Target, a Gfo/Idh/MocA family oxidoreductase from Bacillota: MYKVGLIGCGNIFPMHAASVGLTPEAELAAVCDVKEERASQAGGRYQVPFYTDYKQMIEKEKLDAVHILTPHYLHPQMAIYAASKGVHVLTENR

Starting design, an 81-residue minibinder: MVEIEVGGRRRFTLIPPPGAKPERILEKLSVYLMAIVLMSENPEEEARRGARELARRFGIDEEEVDRAIERALRNKRRLLQ

Predicted complex (target, then binder):
Amino acid sequence: MYKVGLIGCGNIFPMHAASVGLTPEAELAAVCDVKEERASQAGGRYQVPFYTDYKQMIEKEKLDAVHILTPHYLHPQMAIYAASKGVHVLTENR
Amino acid sequence: MVEIEVGGRRRFTLIPPPGAKPERILEKLSVYLMAIVLMSENPEEEARRGARELARRFGIDEEEVDRAIERALRNKRRLLQ
């Protein structure tokens, strides 16, 4: 069973959380958003730790994969960091 | 890096870390396929197209990918009941 962290607790977060929940070999392990109230609310809903710093989440939770769900141009920076830690990256762009 | 269009404008990208083996990539593909299946108006066709591109790009066995697609479709049907 592999551990997934979700970065970005906004509009597309619920669908990605559902995708993880419907995948028997995957487990939602942590959530992250720069806005603490968003991260805390998501963490409470799914009963997982929340973070406001994605690097802390990746370092502390020993994740196998992250989903980058932010609308910011920070996607390349986040992806490079995650890959440097041996973490698979899924991103969604519009 | 592989980019797959879903539902017209949504683009999903899977980026394995350096040195990732095909079986590890296939494992993470399962959530990706599940997301496609949940969001697509034509889930079987889009999931198969996306999965075949990933299999070709990363050297993953197409039969394993087909099984992953079938599991995702089955899990979606169970959710809707």
């Amino acid at each position: 069973m592999y551990k997934v962290g979700l970065i970005g607790c906004g509009n597309i977060f619920p669908m990605h959380a559902a995708s993880v929940g419907l995948t028997p070999e995957a487990e939602l392990a942590a959530v992250c958003d720069v806005k603490e109230e968003r991260a805390s609310q998501a963490g409470g809903r799914y009963q997982v730790p929340f973070y406001t710093d994605y690097k802390q989440m990746i370092e502390k939770e020993k994740l196998d994969a992250v989903h980058i769900l932010t609308p910011h141009y920070l996607h390349p920076q986040m992806a490079i960091y995650a890959a440097s830690k041996g973490v698979h990256v899924l991103t969604e762009n519009r | 890096m592989v980019e797959i269009e879903v539902g017209g404008r949504r683009r999903f990208t899977l980026i394995p870390p350096p040195g990732a083996k095909p079986e590890r990539i296939l494992e993470k593909l399962s959530v990706y396929l599940m997301a496609i299946v949940l969001m697509s108006e034509n889930p079987e066709e889009e999931a198969r197209r996306g999965a075949r591109e990933l299999a070709r790009r990363f050297g993953i066995d197409e039969e394993e990918v087909d099984r992953a697609i079938e599991r995702a479709l089955r899990n979606k049907r169970r959710l809707l009941q």

The site combined a strand edge with a neighbouring helical surface. The binder's second strand paired with the backbone of target Val89, Thr91 and Asn93, while its first helix lay across target Tyr2, His88 and the stretch from Met15 to Glu25. All structures and binding outcomes here were computed, and none was measured.

## Candidate 1

The binder mutations p.Ala20Gly/p.Arg24Lys/p.Glu27Met/p.Ser30Asp scored far below the starting design. No reliable binding geometry emerged. Binder Ser30 had hydrogen-bonded to target Tyr2 and Glu25, so aspartate may have brought repulsion from that glutamate, although the other mutations could also have contributed.

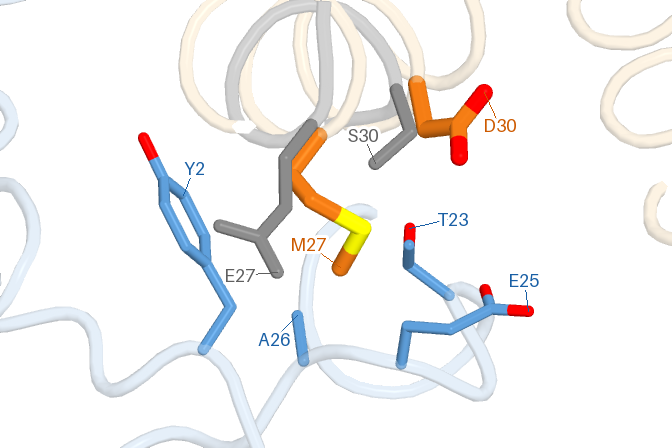
Binder p.Ser30Asp and p.Glu27Met near target Tyr2 and Glu25, with old side chains gray, new ones orange and target residues blue. Throughout, dashed lines are the polar contacts of just the one model drawn; only those that persist from model to model count as bonds in the text.

## Candidate 2

With p.Phe12Asn/p.Ser30Phe, the binder underperformed badly in silico, and its placement became uncertain. Asparagine removed a strand ring that had rested against target His16 and Glu92, while phenylalanine put bulk where the helix had held a small hydrogen-bonding group. Either could have disturbed the fit.

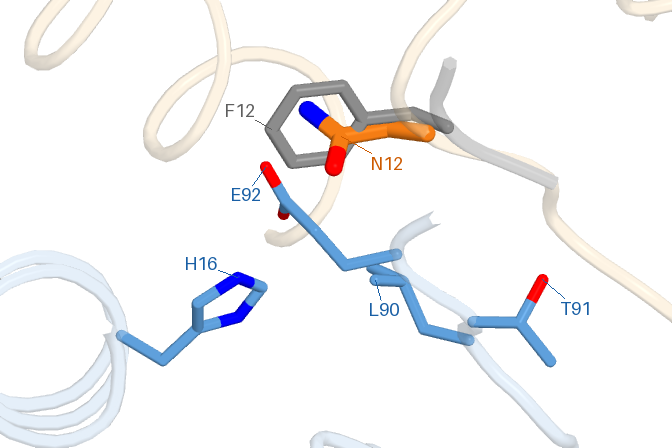
Binder p.Phe12Asn with target His16, Leu90 and Glu92.

## Candidate 3

The pair p.Arg10Asn/p.Lys28Val scored below the starting design. On the binder strand, Asn10 reduced a salt bridge with target Glu92 to a hydrogen bond. On the helix, the shorter Val28 no longer reached target Asp64, and Ser30 lost its hydrogen bonds. A new salt bridge from binder Arg24 to target Asp64 apparently did not compensate.

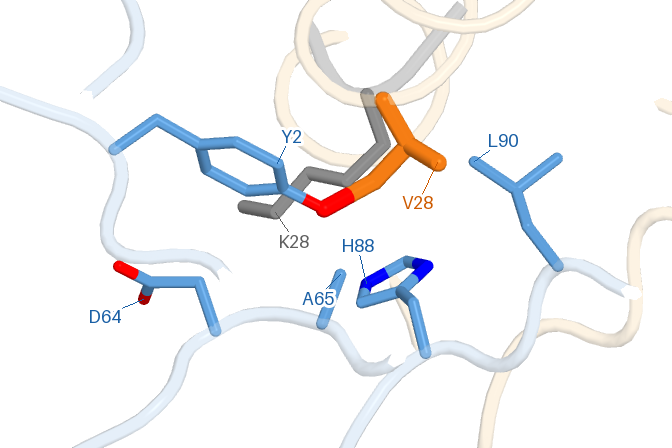
Binder p.Lys28Val with target Tyr2, Asp64 and His88.

## Candidate 4

The combination p.Phe12Tyr/p.Ala35Leu outperformed the starting design in silico and became the current lead. Binder Tyr12 added a hydrogen bond to target His16 and contact with Leu90. In the helix, Ala35 had only grazed target Ser19, whereas leucine reached Met15, His16 and Ser19. Filling that space plausibly helped, though the two effects were not separated.

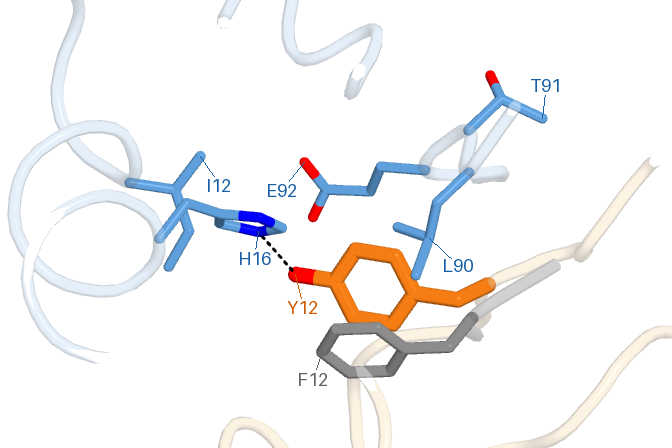
Binder p.Phe12Tyr with target His16, Leu90 and Glu92.

## Candidate 5

Introducing p.Glu27Leu/p.Leu35Ile left the design scoring far below the current lead, without a dependable docked structure. Binder Glu27 had contacted target Tyr2. At position 35, isoleucine branches closer to the backbone than leucine and may have fitted poorly against target Met15 and His16.

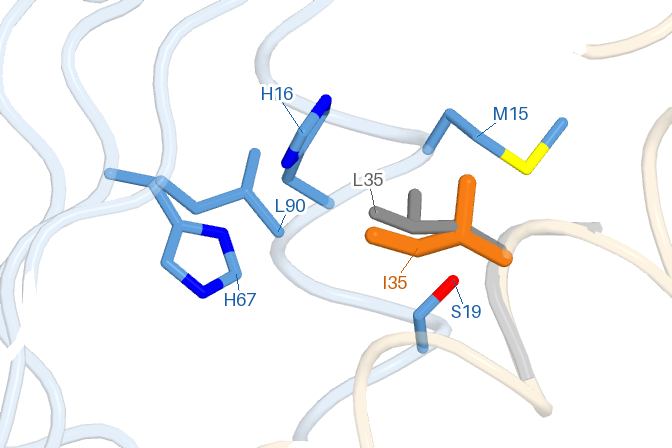
Binder p.Leu35Ile with target Met15, His16 and Ser19.

## Candidate 6

Next, p.Glu27Asn/p.Ser30Val underperformed the current lead in silico. Binder Asn27 still touched target Tyr2, but the backbone hydrogen bond was gone. Val30, lacking a hydroxyl, gave up serine's bonds to target Tyr2 and Glu25. Binder Val31 also lost touch with target Tyr2 and Ser19, suggesting a loosened helix.

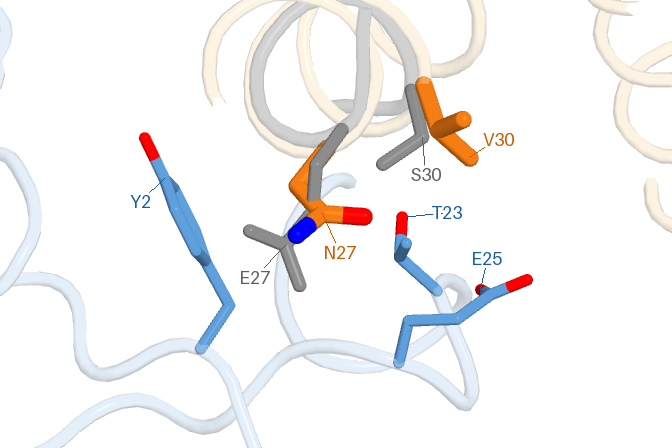
Binder p.Ser30Val and p.Glu27Asn with target Tyr2, Thr23 and Glu25.

## Candidate 7

The set p.Pro16Ser/p.Glu27Val/p.Val31Ile/p.Met34Gln scored above the current lead and replaced it. Binder Val27 lay against target Tyr2 and Glu25, removing a negative charge from that area. The larger Ile31 exchanged contact with target His67 for Ala26 while keeping Tyr2, Ser19, Val20 and Thr23. Binder Gln34 retained methionine's partners, target Ser19 and Leu22, and Ser16 stayed peripheral.

Binder Lys28 gained a hydrogen bond to target His88, while Tyr12 lost its bond to His16. A better-seated helix may explain the gain, but no single mutation could be credited.

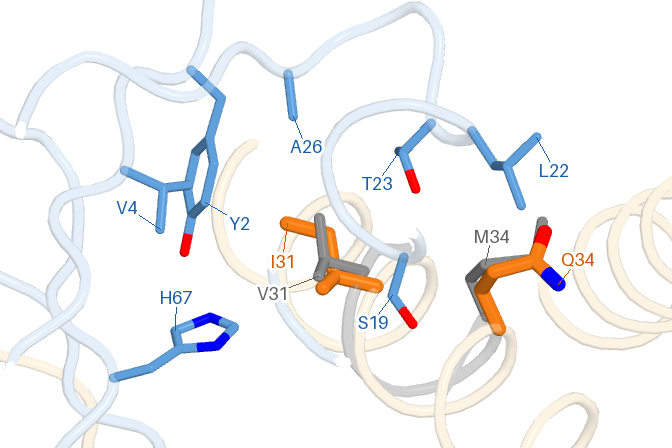
Binder p.Val31Ile and p.Met34Gln with target Tyr2, Ser19, Leu22, Thr23 and Ala26.

## Candidate 8

Adding rings through p.Ser16Tyr/p.Lys28Phe gave a design that scored below the current lead. Both met target His88, and binder Phe28 also reached Tyr2, Asp64 and Ala65. However, phenylalanine could not keep lysine's hydrogen bond to His88, and binder Ile31 lost target Tyr2. The extra bulk may have displaced more useful contacts.

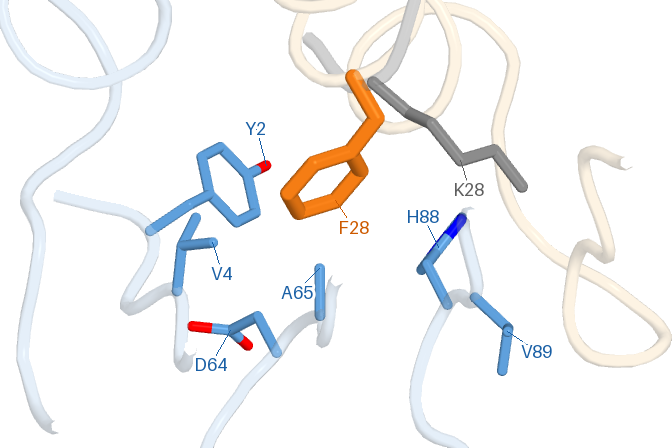
Binder p.Lys28Phe with target Tyr2, Asp64, Ala65 and His88.

## Candidate 9

In silico, p.Tyr12Ala/p.Arg71Ile underperformed the current lead. Binder Ala12 was too short to cover target Leu90 and Glu92 as the ring had. In the fourth helix, Ile71 still touched target Pro24 but forfeited the salt bridge to Glu25. Either loss could account for the decline.

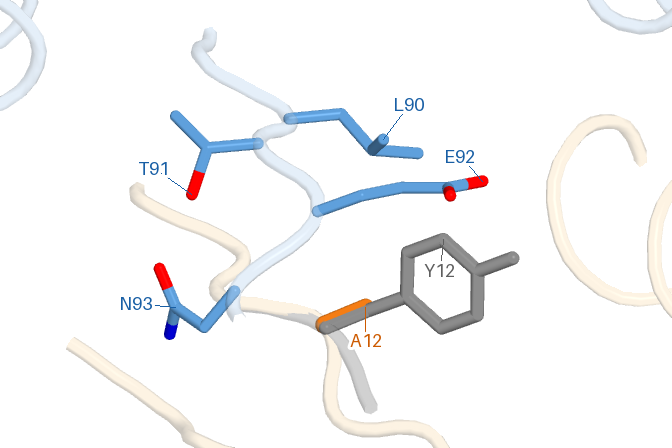
Binder p.Tyr12Ala with target Leu90, Thr91 and Glu92.

## Candidate 10

The mutations p.Tyr12Arg/p.Arg24Glu/p.Tyr32Met/p.Arg71Glu scored far below the current lead. Binder Arg12 gained a salt bridge to target Glu92, and Met32 kept contact with Leu90. But the charge reversals broke the bridges to target Asp64 and Glu25. Binder Glu24 hydrogen-bonded to target His88 yet sat near Asp64, where repulsion was likely, and Glu71 made no lasting contact.

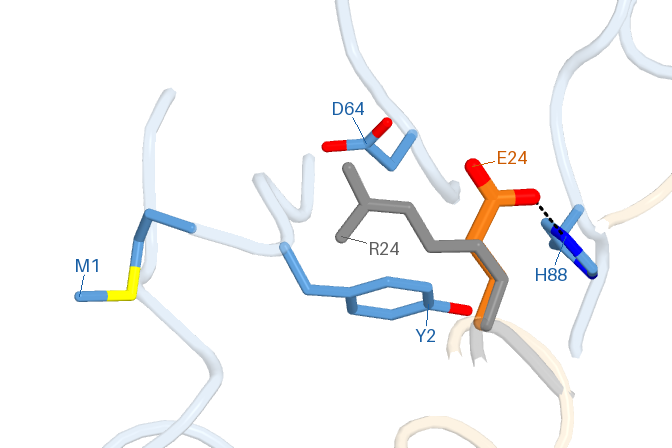
Binder p.Arg24Glu with target Tyr2, Asp64 and His88.

## Candidate 11

A design carrying p.Thr13Arg/p.Gln34His underperformed the current lead in silico. Binder Arg13 preserved the strand pairing but lost threonine's side-chain fit against target Thr91 and its hydrogen bond to Asn93. Binder His34 added hydrogen bonds to target Thr23 and the Leu22 backbone, which seemingly did not offset losses here and along the helix.

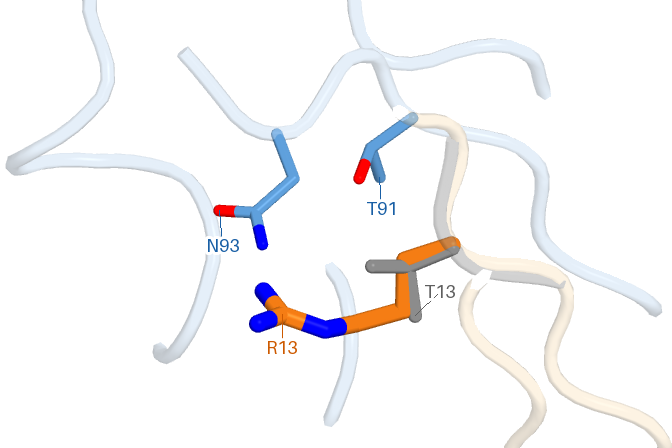
Binder p.Thr13Arg with target Thr91 and Asn93.

## Candidate 12

The set p.Ile15Thr/p.Val27Phe/p.Tyr32Ala/p.Leu35Gln scored well below the current lead. Binder Thr15 kept only the backbone bond to target Val89, Ala32 scarcely reached Leu90, and Phe27 shifted from target Glu25 toward Asp64 and Ala65. Binder Gln35 placed a polar amide against target Met15 and His16, with a hydrogen bond to Ser19. Reduced hydrophobic contact was a plausible cause.

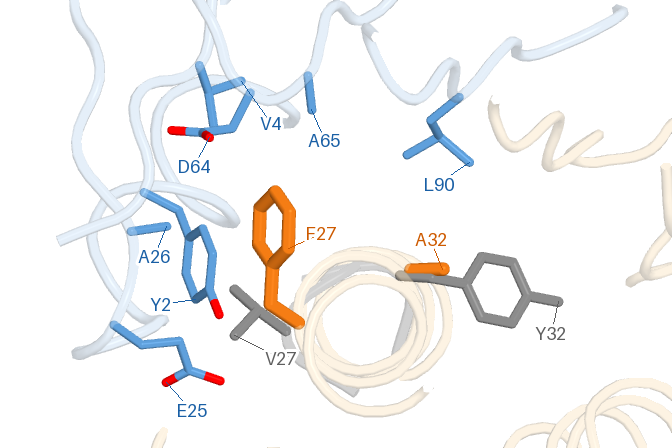
Binder p.Val27Phe and p.Tyr32Ala with target Tyr2, Asp64, Ala65 and Leu90.

## Candidate 13

With p.Tyr12Phe/p.Gln34Met, the design underperformed the current lead by a wide margin in silico. Both binder residues kept their partners: target Leu90 and Glu92 for position 12, Ser19 and Leu22 for position 34. Binder Leu35 lost its backbone hydrogen bond to target Ser19, but the contacts did not explain so large a drop.

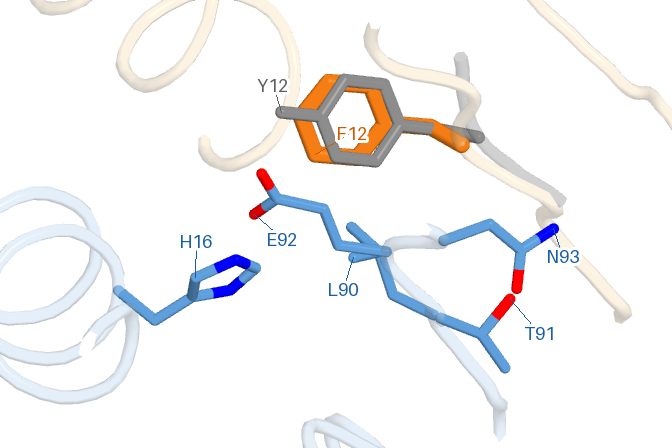
Binder p.Tyr12Phe with target His16, Leu90 and Glu92.

## Candidate 14

The pair p.Ile4Val/p.Tyr12Phe outperformed the current lead in silico and took its place. Position 4, in the binder's first strand, had no persistent target contact before or after, and Phe12 kept target Glu92 but not Leu90. The contacts offered no clear reason for the gain. Since the previous candidate also carried Phe12, the gap between them pointed to Gln34, Val4 or both.

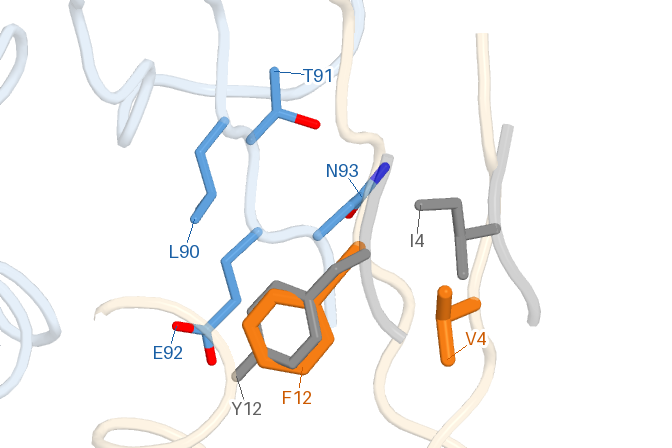
Binder p.Tyr12Phe and p.Ile4Val with target Leu90, Thr91 and Glu92.

## Candidate 15

The changes p.Tyr32Gln/p.Leu79Ile scored far below the current lead. Before and after, binder position 32 only brushed target Leu90, and position 79 only brushed Leu22. Direct contacts therefore explained little, and the original side chains may have supported the binder's own fold.

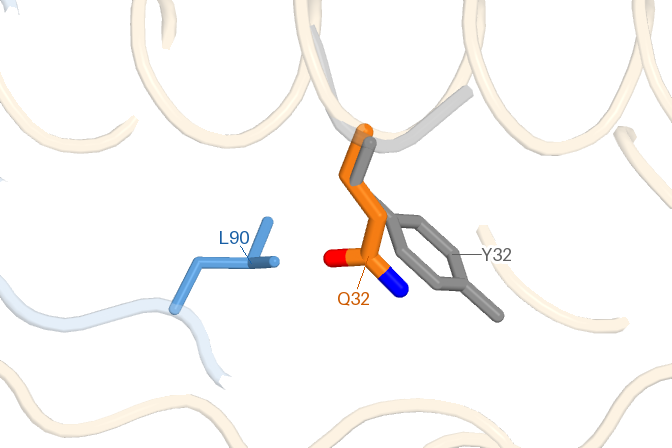
Binder p.Tyr32Gln beside target Leu90.

## Candidate 16

Enlarging side chains with p.Ser16Tyr/p.Leu38Phe produced a candidate that scored below the current lead. Binder Tyr16 hardly engaged target His88, and Phe38 met the same Met15 and Leu22 as leucine. The rings found no new partners, while binder Arg71 lost its salt bridge to target Glu25.

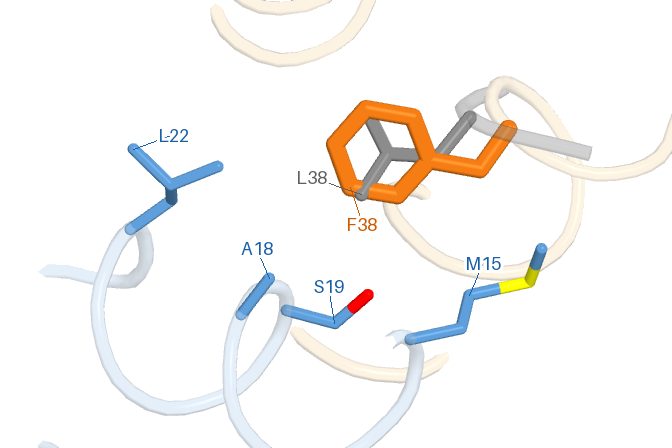
Binder p.Leu38Phe with target Met15, Ala18 and Leu22.

## Candidate 17

The combination p.Phe12Leu/p.Arg24Leu/p.Gln34Glu/p.Leu79Phe underperformed the current lead severely in silico. Binder Leu12 and Glu34 kept their partners, and Phe79 reached target Ala18. The clearest loss was at binder position 24, where leucine kept target Tyr2 but gave up His88 and the Asp64 salt bridge. Its share of the decline was not isolated.

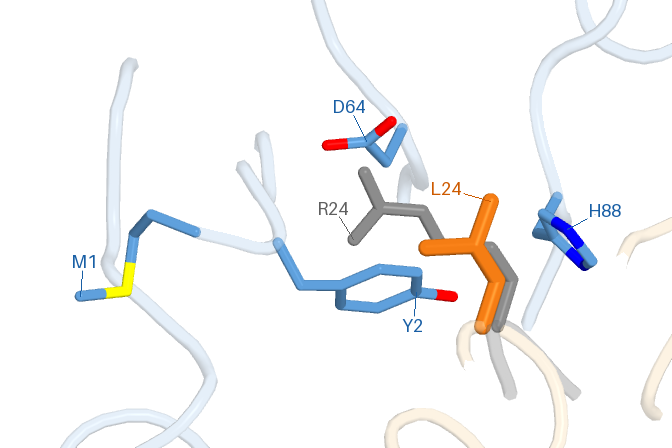
Binder p.Arg24Leu with target Tyr2, Asp64 and His88.

## Candidate 18

The pair p.Arg10Thr/p.Phe12Thr scored far below the current lead. Binder Thr10 removed a like-charge pairing with target Arg94, but also most of the contact there. Binder Thr12 touched target Leu90 and hydrogen-bonded to Glu92. These small side chains probably covered the strand edge less well.

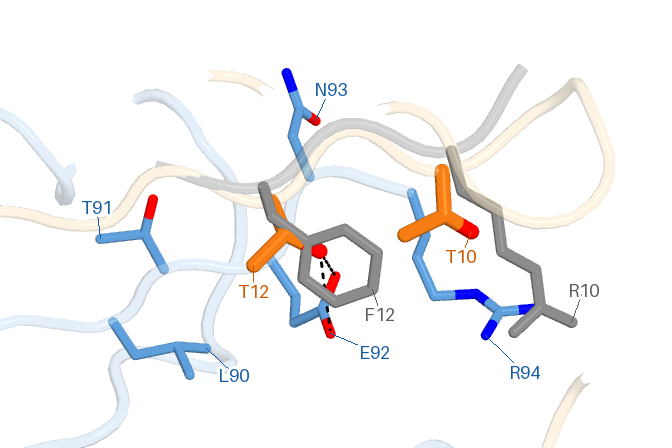
Binder p.Phe12Thr and p.Arg10Thr with target Leu90, Glu92 and Arg94.

## The resulting design

Candidate 14 was the best overall and scored far above the starting design, with a confidently predicted interface. It carried p.Ile4Val/p.Pro16Ser/p.Glu27Val/p.Val31Ile/p.Met34Gln/p.Ala35Leu, position 12 having returned to phenylalanine.

Final sequence: MVEVEVGGRRRFTLISPPGAKPERILVKLSIYLQLIVLMSENPEEEARRGARELARRFGIDEEEVDRAIERALRNKRRLLQ

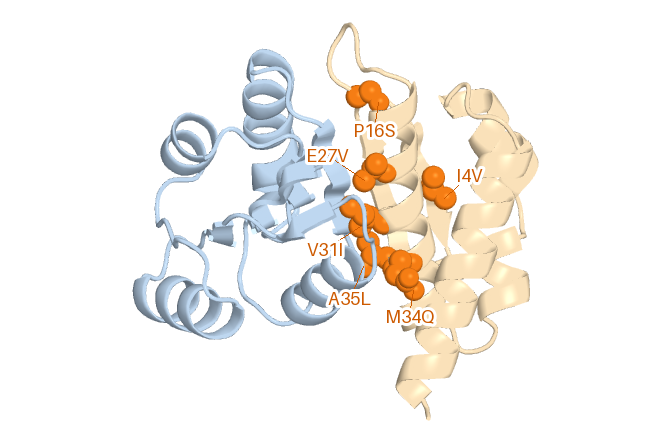
The whole final complex, with the target pale blue, the binder pale orange and side chains that differ from the start as orange spheres.

## What the predictions favored

Because mutations came in groups, these preferences remained inferences. The predictions favored a binder strand pairing through positions 11, 13 and 15 with target Asn93, Thr91 and Val89, with an aromatic ring at 12 and beta-branched Thr13 and Ile15. On the helix, they favored aliphatic side chains: Val27 and Ile31 by target Tyr2, and Leu35 and Leu38 by target Met15. Neutral, polar Gln34 sat against target Ser19 and Leu22.

Around this core, they favored positive charge at binder positions 24 and 71, facing target Asp64 and Glu25, and Lys28 to hydrogen-bond with target His88. Arg10, Ser30 and Tyr32 were worth keeping, since every candidate replacing them scored lower. The changes to avoid were acids beside the target's acids, non-aromatic residues at binder position 12, and added rings at 16, 27, 28 or 38.